# A helical minibinder against a YbaB/EbfC family protein

The starting design, an 83-residue minibinder, lays its second and third helices against a YbaB/EbfC DNA-binding family protein from Actinomycetes.

Target sequence: MATATSRSGSISVVTTEQGLPISITVEPGELRRDPGALAGEILRLCKQAANRAGMERRAELEAAGLSADVLALTGLPKPEDVAEQELLEEQEYEQEPQSWLRPV

Starting design: SYLLKEALNLADKLEKKFIKIKKETDNKVLKILIDAALKDIKEFFEKVKNGVEFSDKELNQYMNDFNFPAQTIEIVFETFKKQ

Predicted structure:
């Protein structure tokens, strides 16, 4: 299972090893804050947890002996891709989300 | 292609599901998350209508990107319903 938590610990997301969300916890105080900012943080944490799960799965398959070419077919993210995405998403932390898709 | 038809069917199904959830909730956070997902689906439909061609990889990516918010939205909907 993979987890992402806001800096204050007030919002937590848990995913399966496949990166599918299975629980979201939001402390009641967060419900009184700006709805756009909260939505953006929930989306960011969901993506972060899923990316972390995918990166861990990729490492497991690599350790099992799968080549990089085969790993690329899985669509699982590399550590550097996850780090880059997390940096971009922190810049969007205070903004209302406009999309679930990756930037094109 | 067969994969395009699958992506269109999924997008249509999820669009209807999201609209239904949006009508059933007063939660502003959930509505914002749903609107972002609906915007993605609408933009996909517009690209198809404008004749944009997609590879199988791109179509699989779209379908995954449509399914991902569906699970999040459902969990958020149920979480706020219990409060």
């Amino acid at each position: 299972m993979a987890t992402a938590t806001s800096r204050s610990g007030s919002i937590s997301v848990v995913t399966t090893e496949q990166g599918l969300p299975i629980s979201i916890t939001v402390e009641p105080g967060e419900l009184r804050r700006d709805p756009g900012a909260l939505a953006g943080e929930i989306l960011r944490l969901c993506k972060q947890a899923a990316n972390r799960a995918g990166m861990e799965r990729r490492a497991e398959l690599e350790a099992a002996g799968l080549s990089a070419d085969v790993l690329a077919l899985t669509g699982l993210p590399k550590p550097e891709d996850v780090a880059e995405q997390e940096l971009l998403e922190e810049q969007e932390y205070e903004q209302e989300p406009q999309s679930w898709l990756r930037p094109v | 292609s067969y994969l395009l038809k699958e992506a269109l069917n999924l997008a249509d199904k999820l669009e209807k599901k999201f609209i239904k959830i949006k009508k059933e909730t007063d939660n502003k956070v959930l509505k914002i998350l749903i609107d972002a997902a609906l915007k993605d689906i609408k933009e996909f439909f517009e690209k198809v209508k404008n004749g944009v061609e997609f590879s199988d990889k791109e179509l699989n990516q779209y379908m995954n990107d449509f399914n991902f918010p569906a699970q999040t939205i459902e969990i958020v909907f149920e979480t706020f319903k219990k409060q």

Binder helix 2 rests on target P35, L38 and A39, while helix 3 reaches the strand around target I24 and the helical surface from C46 to A50. Both helices also meet the target's tail, a loop containing W100, L101 and R102.

All structures and outcomes here are computed rather than measured. Each step mutates the running best, initially the starting design, and its mutations carry forward only if predicted binding improves.

## The faces of helices 2 and 3

Q: Step 1 changes I to Y at position 75, on binder helix 3. What happens?

A: Predicted binding is reduced. The isoleucine lies along target P21, I22, S23 and I24. Tyrosine adds a hydrogen bond to the I22 backbone but loses S23, suggesting that the bond does not make up for a poorer fit against the strand.

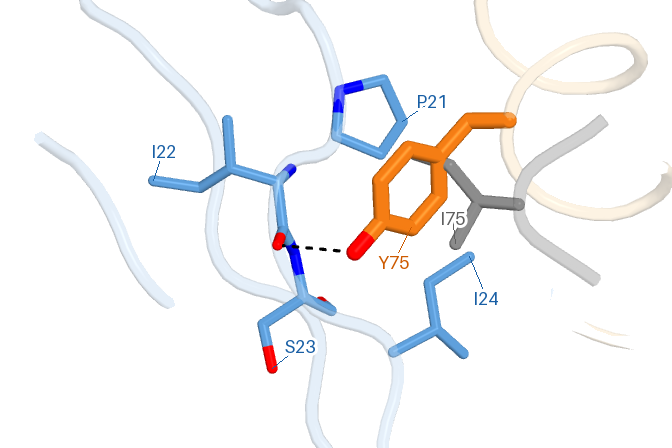
I to Y at position 75 is shown with the old side chain gray, the new one orange and target P21 to I24 blue. These views use one predicted model apiece and draw its polar contacts as dashes; the text counts only contacts that most of the models share.

Q: How does step 2 fare, with Y to I at position 62 and F to D at position 68, both on helix 3?

A: The pair reduces predicted binding. Binder F68 covers target C46, K47, A50 and W100, and aspartate trades all that for a salt bridge to target R102. Position 62 gives up only a faint contact with target L101. The missing phenyl ring is the likelier cause, though neither mutation is tested alone.

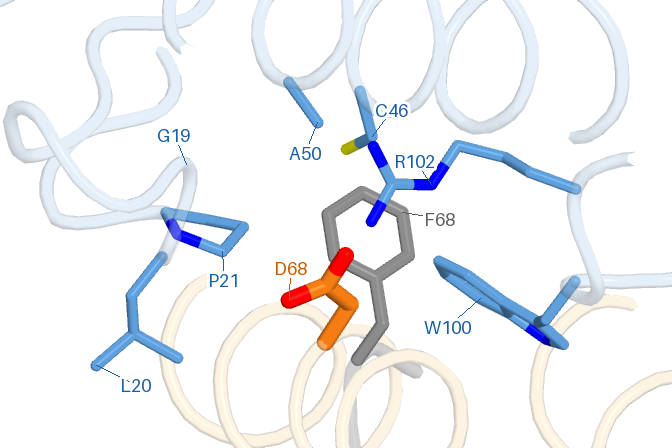
F to D at position 68 appears with target C46, A50, W100 and R102.

Q: On helix 2, step 3 makes V to P at position 29 and K to R at position 39. What follows?

A: Predicted binding is essentially unchanged. Proline meets target P35, L38 and A39 just as valine does, and may be tolerated because it sits early in the helix. Arginine forms hydrogen bonds to target Q98, but the pair brings no net benefit.

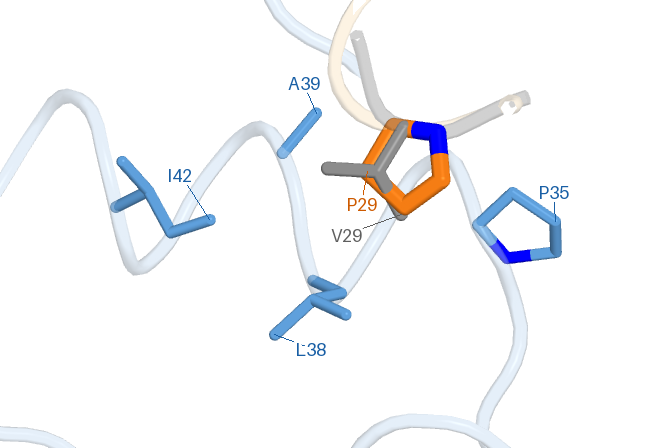
V to P at position 29 is drawn beside target P35, L38, A39 and I42.

Q: What comes of step 4, V to M at position 29 with T to M at position 72 on helix 3?

A: Predicted binding is reduced. Binder M29 gains target I42 but leaves P35, while binder M72 exchanges target C46 for P21. The long, flexible methionines seem to shift the packing without bettering it.

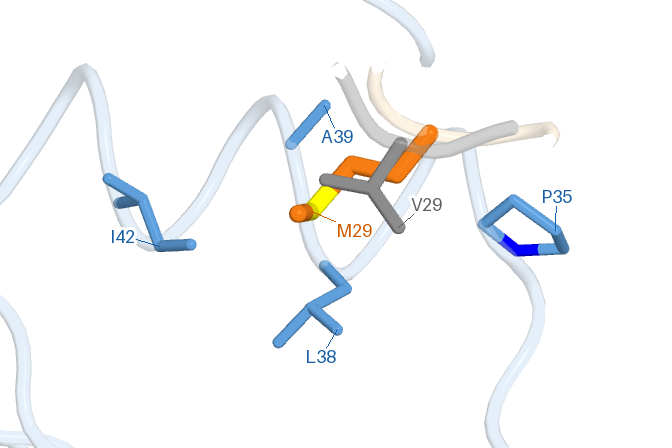
V to M at position 29 is shown with target P35, L38, A39 and I42.

Q: Step 5 changes P to A at position 69, within helix 3. What is the effect?

A: Predicted binding is greatly improved, and this variant becomes the running best. Both residues touch target W100, but binder Y62 now rests on target L101, and binder D65 adds a hydrogen bond to the backbone of target R102. Proline lacks the amide hydrogen that a mid-helix residue normally donates, so alanine probably lets the helix sit more regularly against the tail.

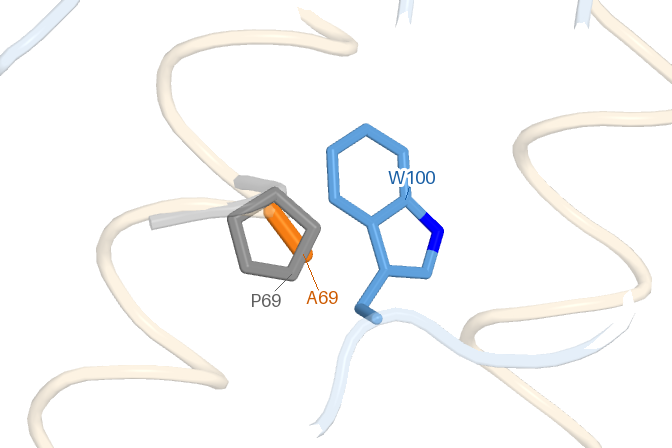
P to A at position 69 appears next to target W100.

## Around the target's helix, strand and tail

Q: Step 6 combines V to W at position 29 with I to S at position 75. How does it compare?

A: It shows reduced predicted binding. Tryptophan extends to target L31 and I42, but serine only grazes the strand that binder I75 covers at target I22 to I24. Lost hydrophobic cover or the bulk of tryptophan could be responsible.

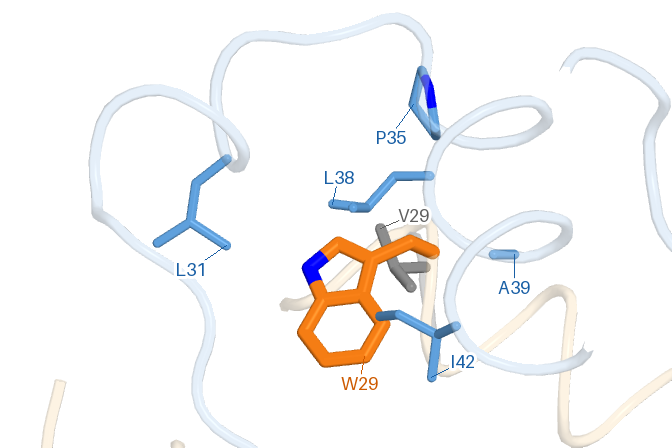
V to W at position 29 is drawn among target L31, P35, L38, A39 and I42.

Q: What about step 7, with V to A at position 29, A to M at position 36 and T to V at position 72?

A: Predicted binding stays about the same. Alanine keeps the valine's partners, binder M36 on helix 2 still meets target Q98, and binder V72 adds target P21. Binder I32 meanwhile loses target E96 and P97, so gains and losses may cancel.

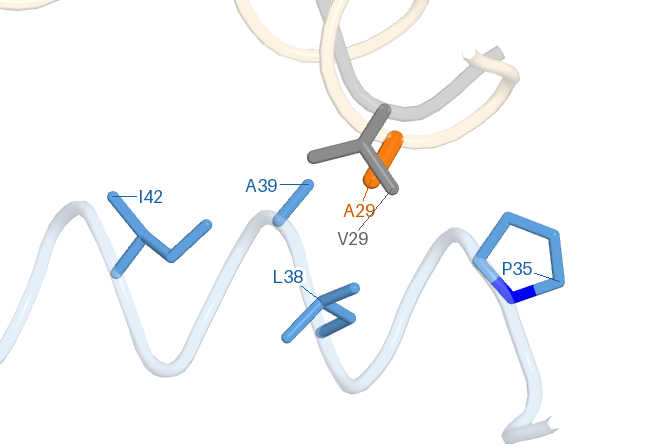
V to A at position 29 is shown against target P35, L38, A39 and I42.

Q: Step 8 brings L to Y at position 33, K to I at position 39 and V to M at position 76. What results?

A: Together they reduce predicted binding. On helix 2, Y33 adds hydrogen bonds to the backbone of target A39 and L43, while binder I39 has no lasting partner. On helix 3, M76 settles against target I24 and I42. However, binder F68 loses target A50 and binder T72 loses target C46, so the added bulk may displace neighbouring packing.

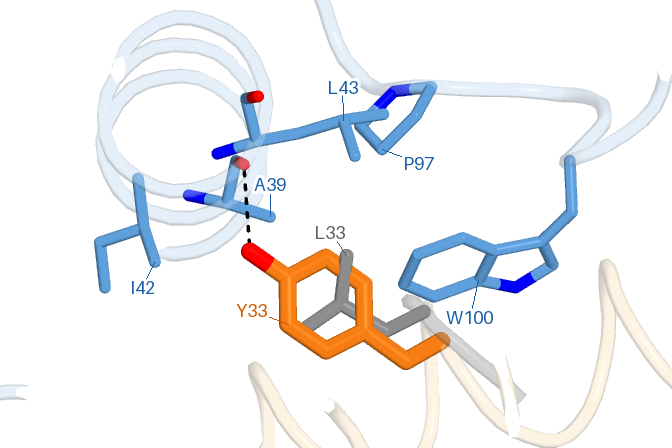
L to Y at position 33 appears with target A39, I42, L43, P97 and W100.

Q: In step 9, what does Q to R at position 71 on helix 3 do?

A: It leaves predicted binding about level. Arginine preserves the glutamine's hydrogen bond to the backbone of target P21 and drops its contact with L20. The new charge finds no salt bridge partner.

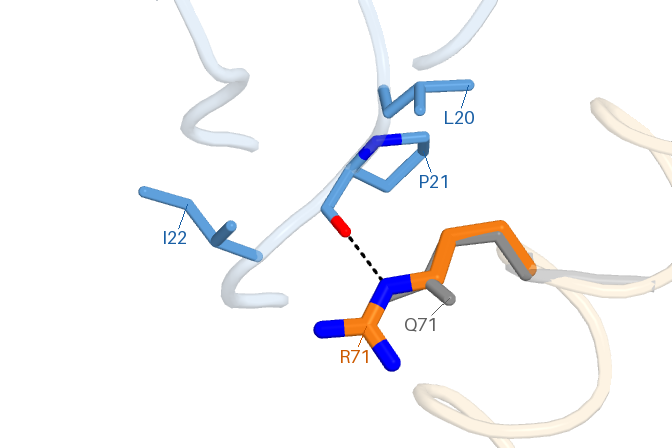
Q to R at position 71 is drawn near target L20, P21 and I22.

Q: Step 10 changes A to G at position 69. How does the design respond?

A: Predicted binding is reduced. Alanine's methyl group lies against target W100, which glycine hardly reaches. Glycine also favors helices less, so alanine may outdo both glycine and proline by combining contact with helix stability.

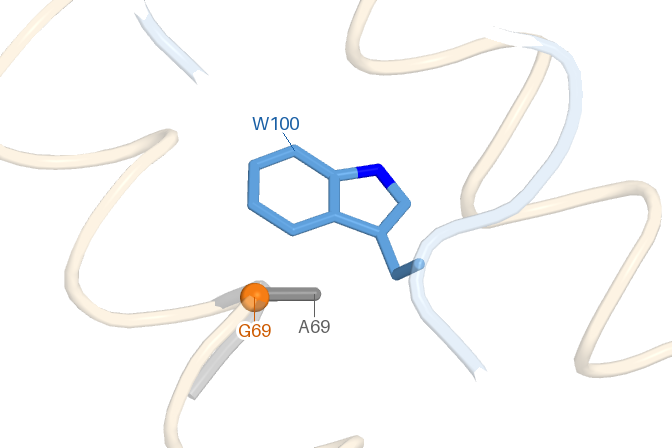
A to G at position 69 is shown beside target W100.

Q: What happens in step 11, with V to L at position 29 and D to E at position 40, both on helix 2?

A: Predicted binding is sharply reduced, and the binder can no longer be placed reliably. In the running best, D40 hydrogen bonds to target S99 and the W100 backbone. The longer glutamate might spoil that geometry, but there are no dependable new contacts to inspect, and the leucine could also contribute.

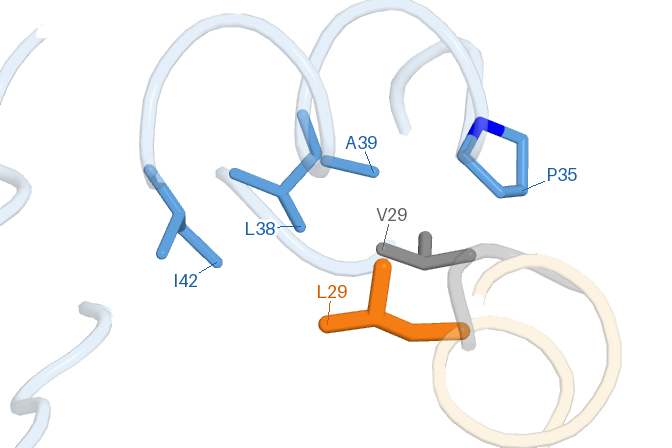
V to L at position 29 appears with target P35, L38, A39 and I42.

Q: Step 12 pairs K to V at position 28, on helix 2, with F to Y at position 68. Where does that lead?

A: It leads to a large reduction in predicted binding. Valine retains the lysine's contact with target P35. Tyrosine hydrogen bonds to the backbone of target C46 and gains G19 and L20, but loses K47. Its hydroxyl may be costly to bury here, although the two effects cannot be separated.

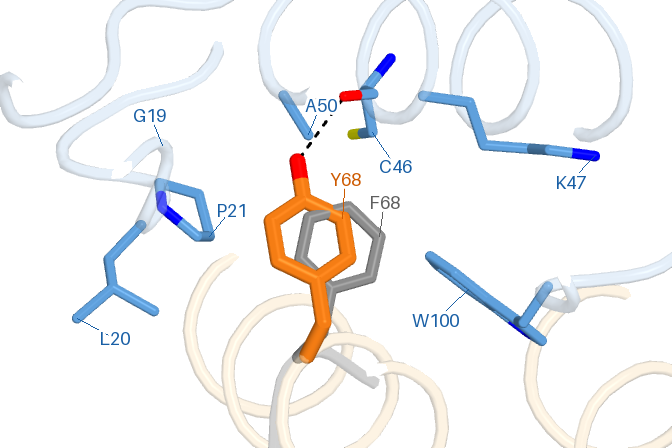
F to Y at position 68 is drawn with target G19, L20, C46, K47 and W100.

## The strand side and the rim of the interface

Q: Step 13 makes N to V at position 27, V to A at position 29 and T to V at position 79. What is the outcome?

A: Predicted binding is improved, and all three mutations join the running best. Binder V27, in a loop, brushes target L31, while positions 29 and 79 keep their contacts. Elsewhere, binder L33 gains target I42, and binder Q83 hydrogen bonds to the backbone of target V26. A small resettling may explain the gain, which cannot be assigned to any one mutation.

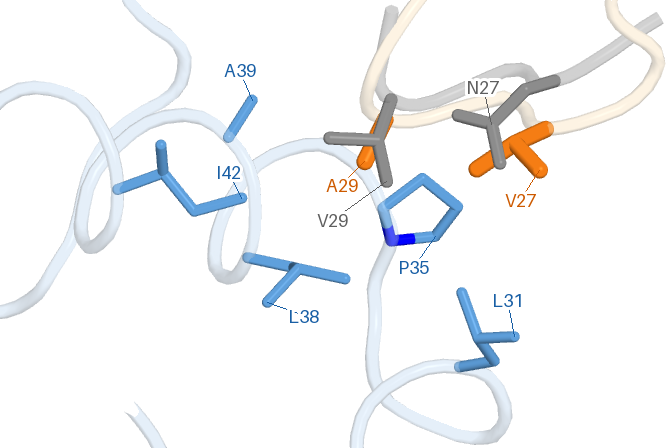
V to A at position 29 and N to V at position 27 appear with target L31, P35, L38, A39 and I42.

Q: How does step 14 turn out, with N to D at position 64 and V to L at position 76 on helix 3?

A: The pair improves predicted binding and is carried forward. Leucine packs against target I24 and I42, which valine only skims, plausibly filling a hydrophobic gap. Binder D64 remains at the fringe of target R102, where its negative charge could also help.

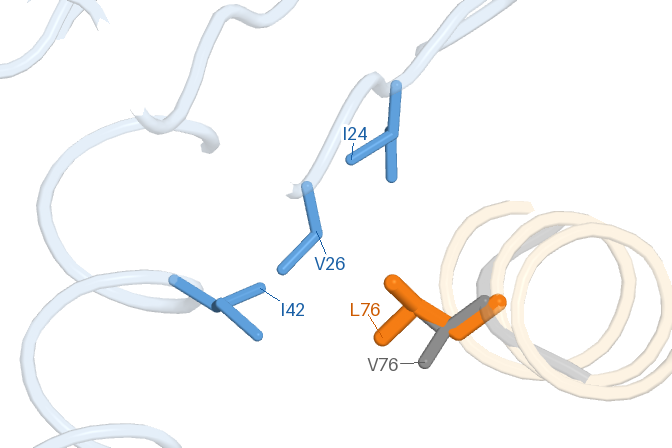
V to L at position 76 is shown with target I24, V26 and I42.

Q: Step 15 introduces I to W at position 75, L to Y at position 76 and V to W at position 79. What do these rings do?

A: Predicted binding is greatly reduced. The tryptophans hydrogen bond to the target backbone, but position 75 loses target I22 and I24, and position 76 also loses I24. Binder Q71 lets go of target P21. The strand seems to leave too little room for so much bulk.

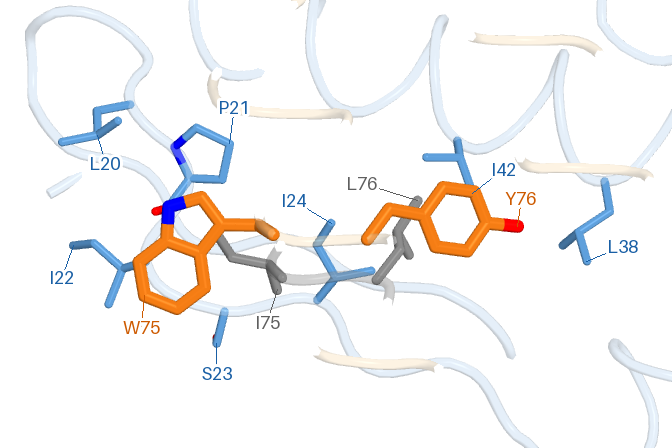
I to W at position 75 and L to Y at position 76 are drawn with target L20 to I24, L38 and I42.

Q: What follows in step 16 from V to Q at position 27, Q to N at position 61 and Q to R at position 71?

A: There is no clear change in predicted binding. Binder Q27 meets target L31 more fully. On helix 3, N61 hydrogen bonds to the side chain of target R102 instead of the R102 and P103 backbone, and binder R71 lacks the bond to target P21. These exchanges appear to balance.

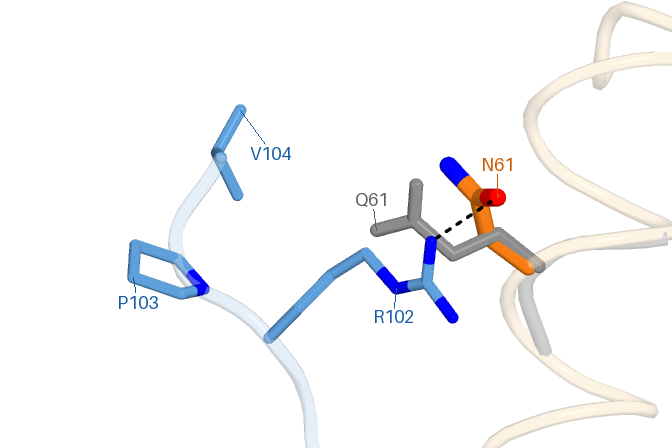
Q to N at position 61 appears beside target R102, P103 and V104.

Q: Step 17 changes Q to L at position 83, the binder's C terminus. What is the result?

A: Predicted binding is strongly reduced, with no trustworthy placement of the binder. Glutamine touches target P28 and L31 and hydrogen bonds to the V26 backbone. A leucine side chain cannot form such a bond, which suggests that this polar contact helps anchor the binder's end.

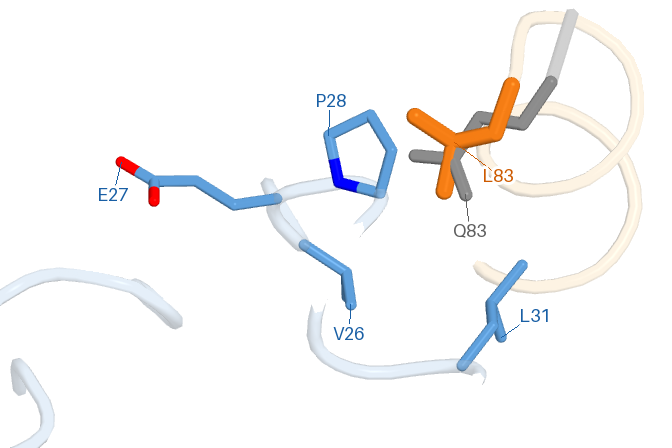
Q to L at position 83, laid onto the earlier design's pose, is shown with target V26, E27, P28 and L31.

Q: In step 18, how does L to F at position 76 fare?

A: Predicted binding is much reduced. Phenylalanine keeps target I42 but loses I24, as tyrosine does in step 15, and binder Q83 slips off target P28 and L31. A rigid ring probably fits this space less well than leucine.

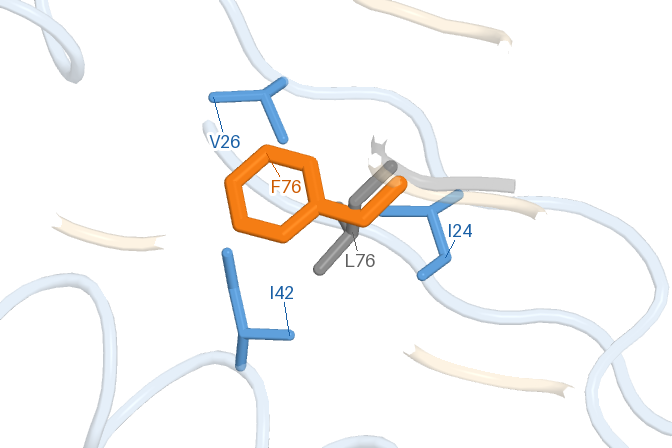
L to F at position 76 is drawn among target I24, V26 and I42.

## The whole interface

The overall best is the design from step 14, with a confidently modelled interface and predicted binding greatly improved over the start. It carries binder V27, A29, D64, A69, L76 and V79.

Final design: SYLLKEALNLADKLEKKFIKIKKETDVKALKILIDAALKDIKEFFEKVKNGVEFSDKELNQYMDDFNFAAQTIEILFEVFKKQ

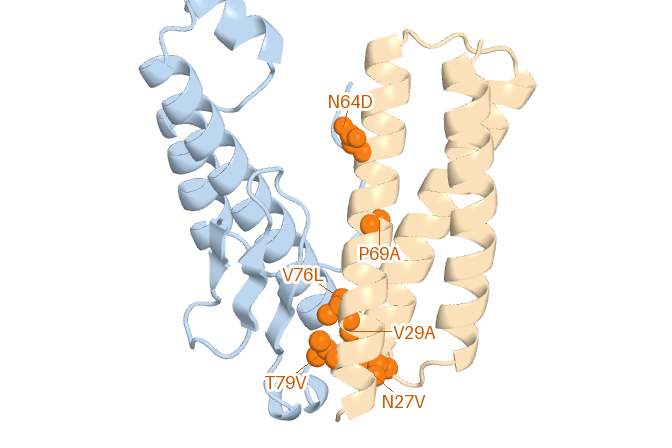
The final complex has the target pale blue, the binder pale orange and the side chains that differ from the start as orange spheres.

The predictions favor a small, helix-forming alanine at binder position 69 against target W100, the clearest gain from a single mutation. They also favor closely fitting hydrophobic side chains: binder L33 near target A39 and W100, binder F68 over target C46 to A50, binder I75 along the strand, and binder L76 between target I24 and I42. Position 29 accepts compact residues. The preferences at 29, 33 and 68 rest on combined mutations and are less certain.

Around this core, the favored design holds the target's tail through binder D40, Q61 and D65, and the backbone of target V26 through binder Q83. The predictions argue against proline or glycine at 69, aromatic rings at 75 or 76, and leucine at 83. Extra contacts alone do not ensure better predicted binding, and this target appears to favor side chains that fit without displacing their neighbours.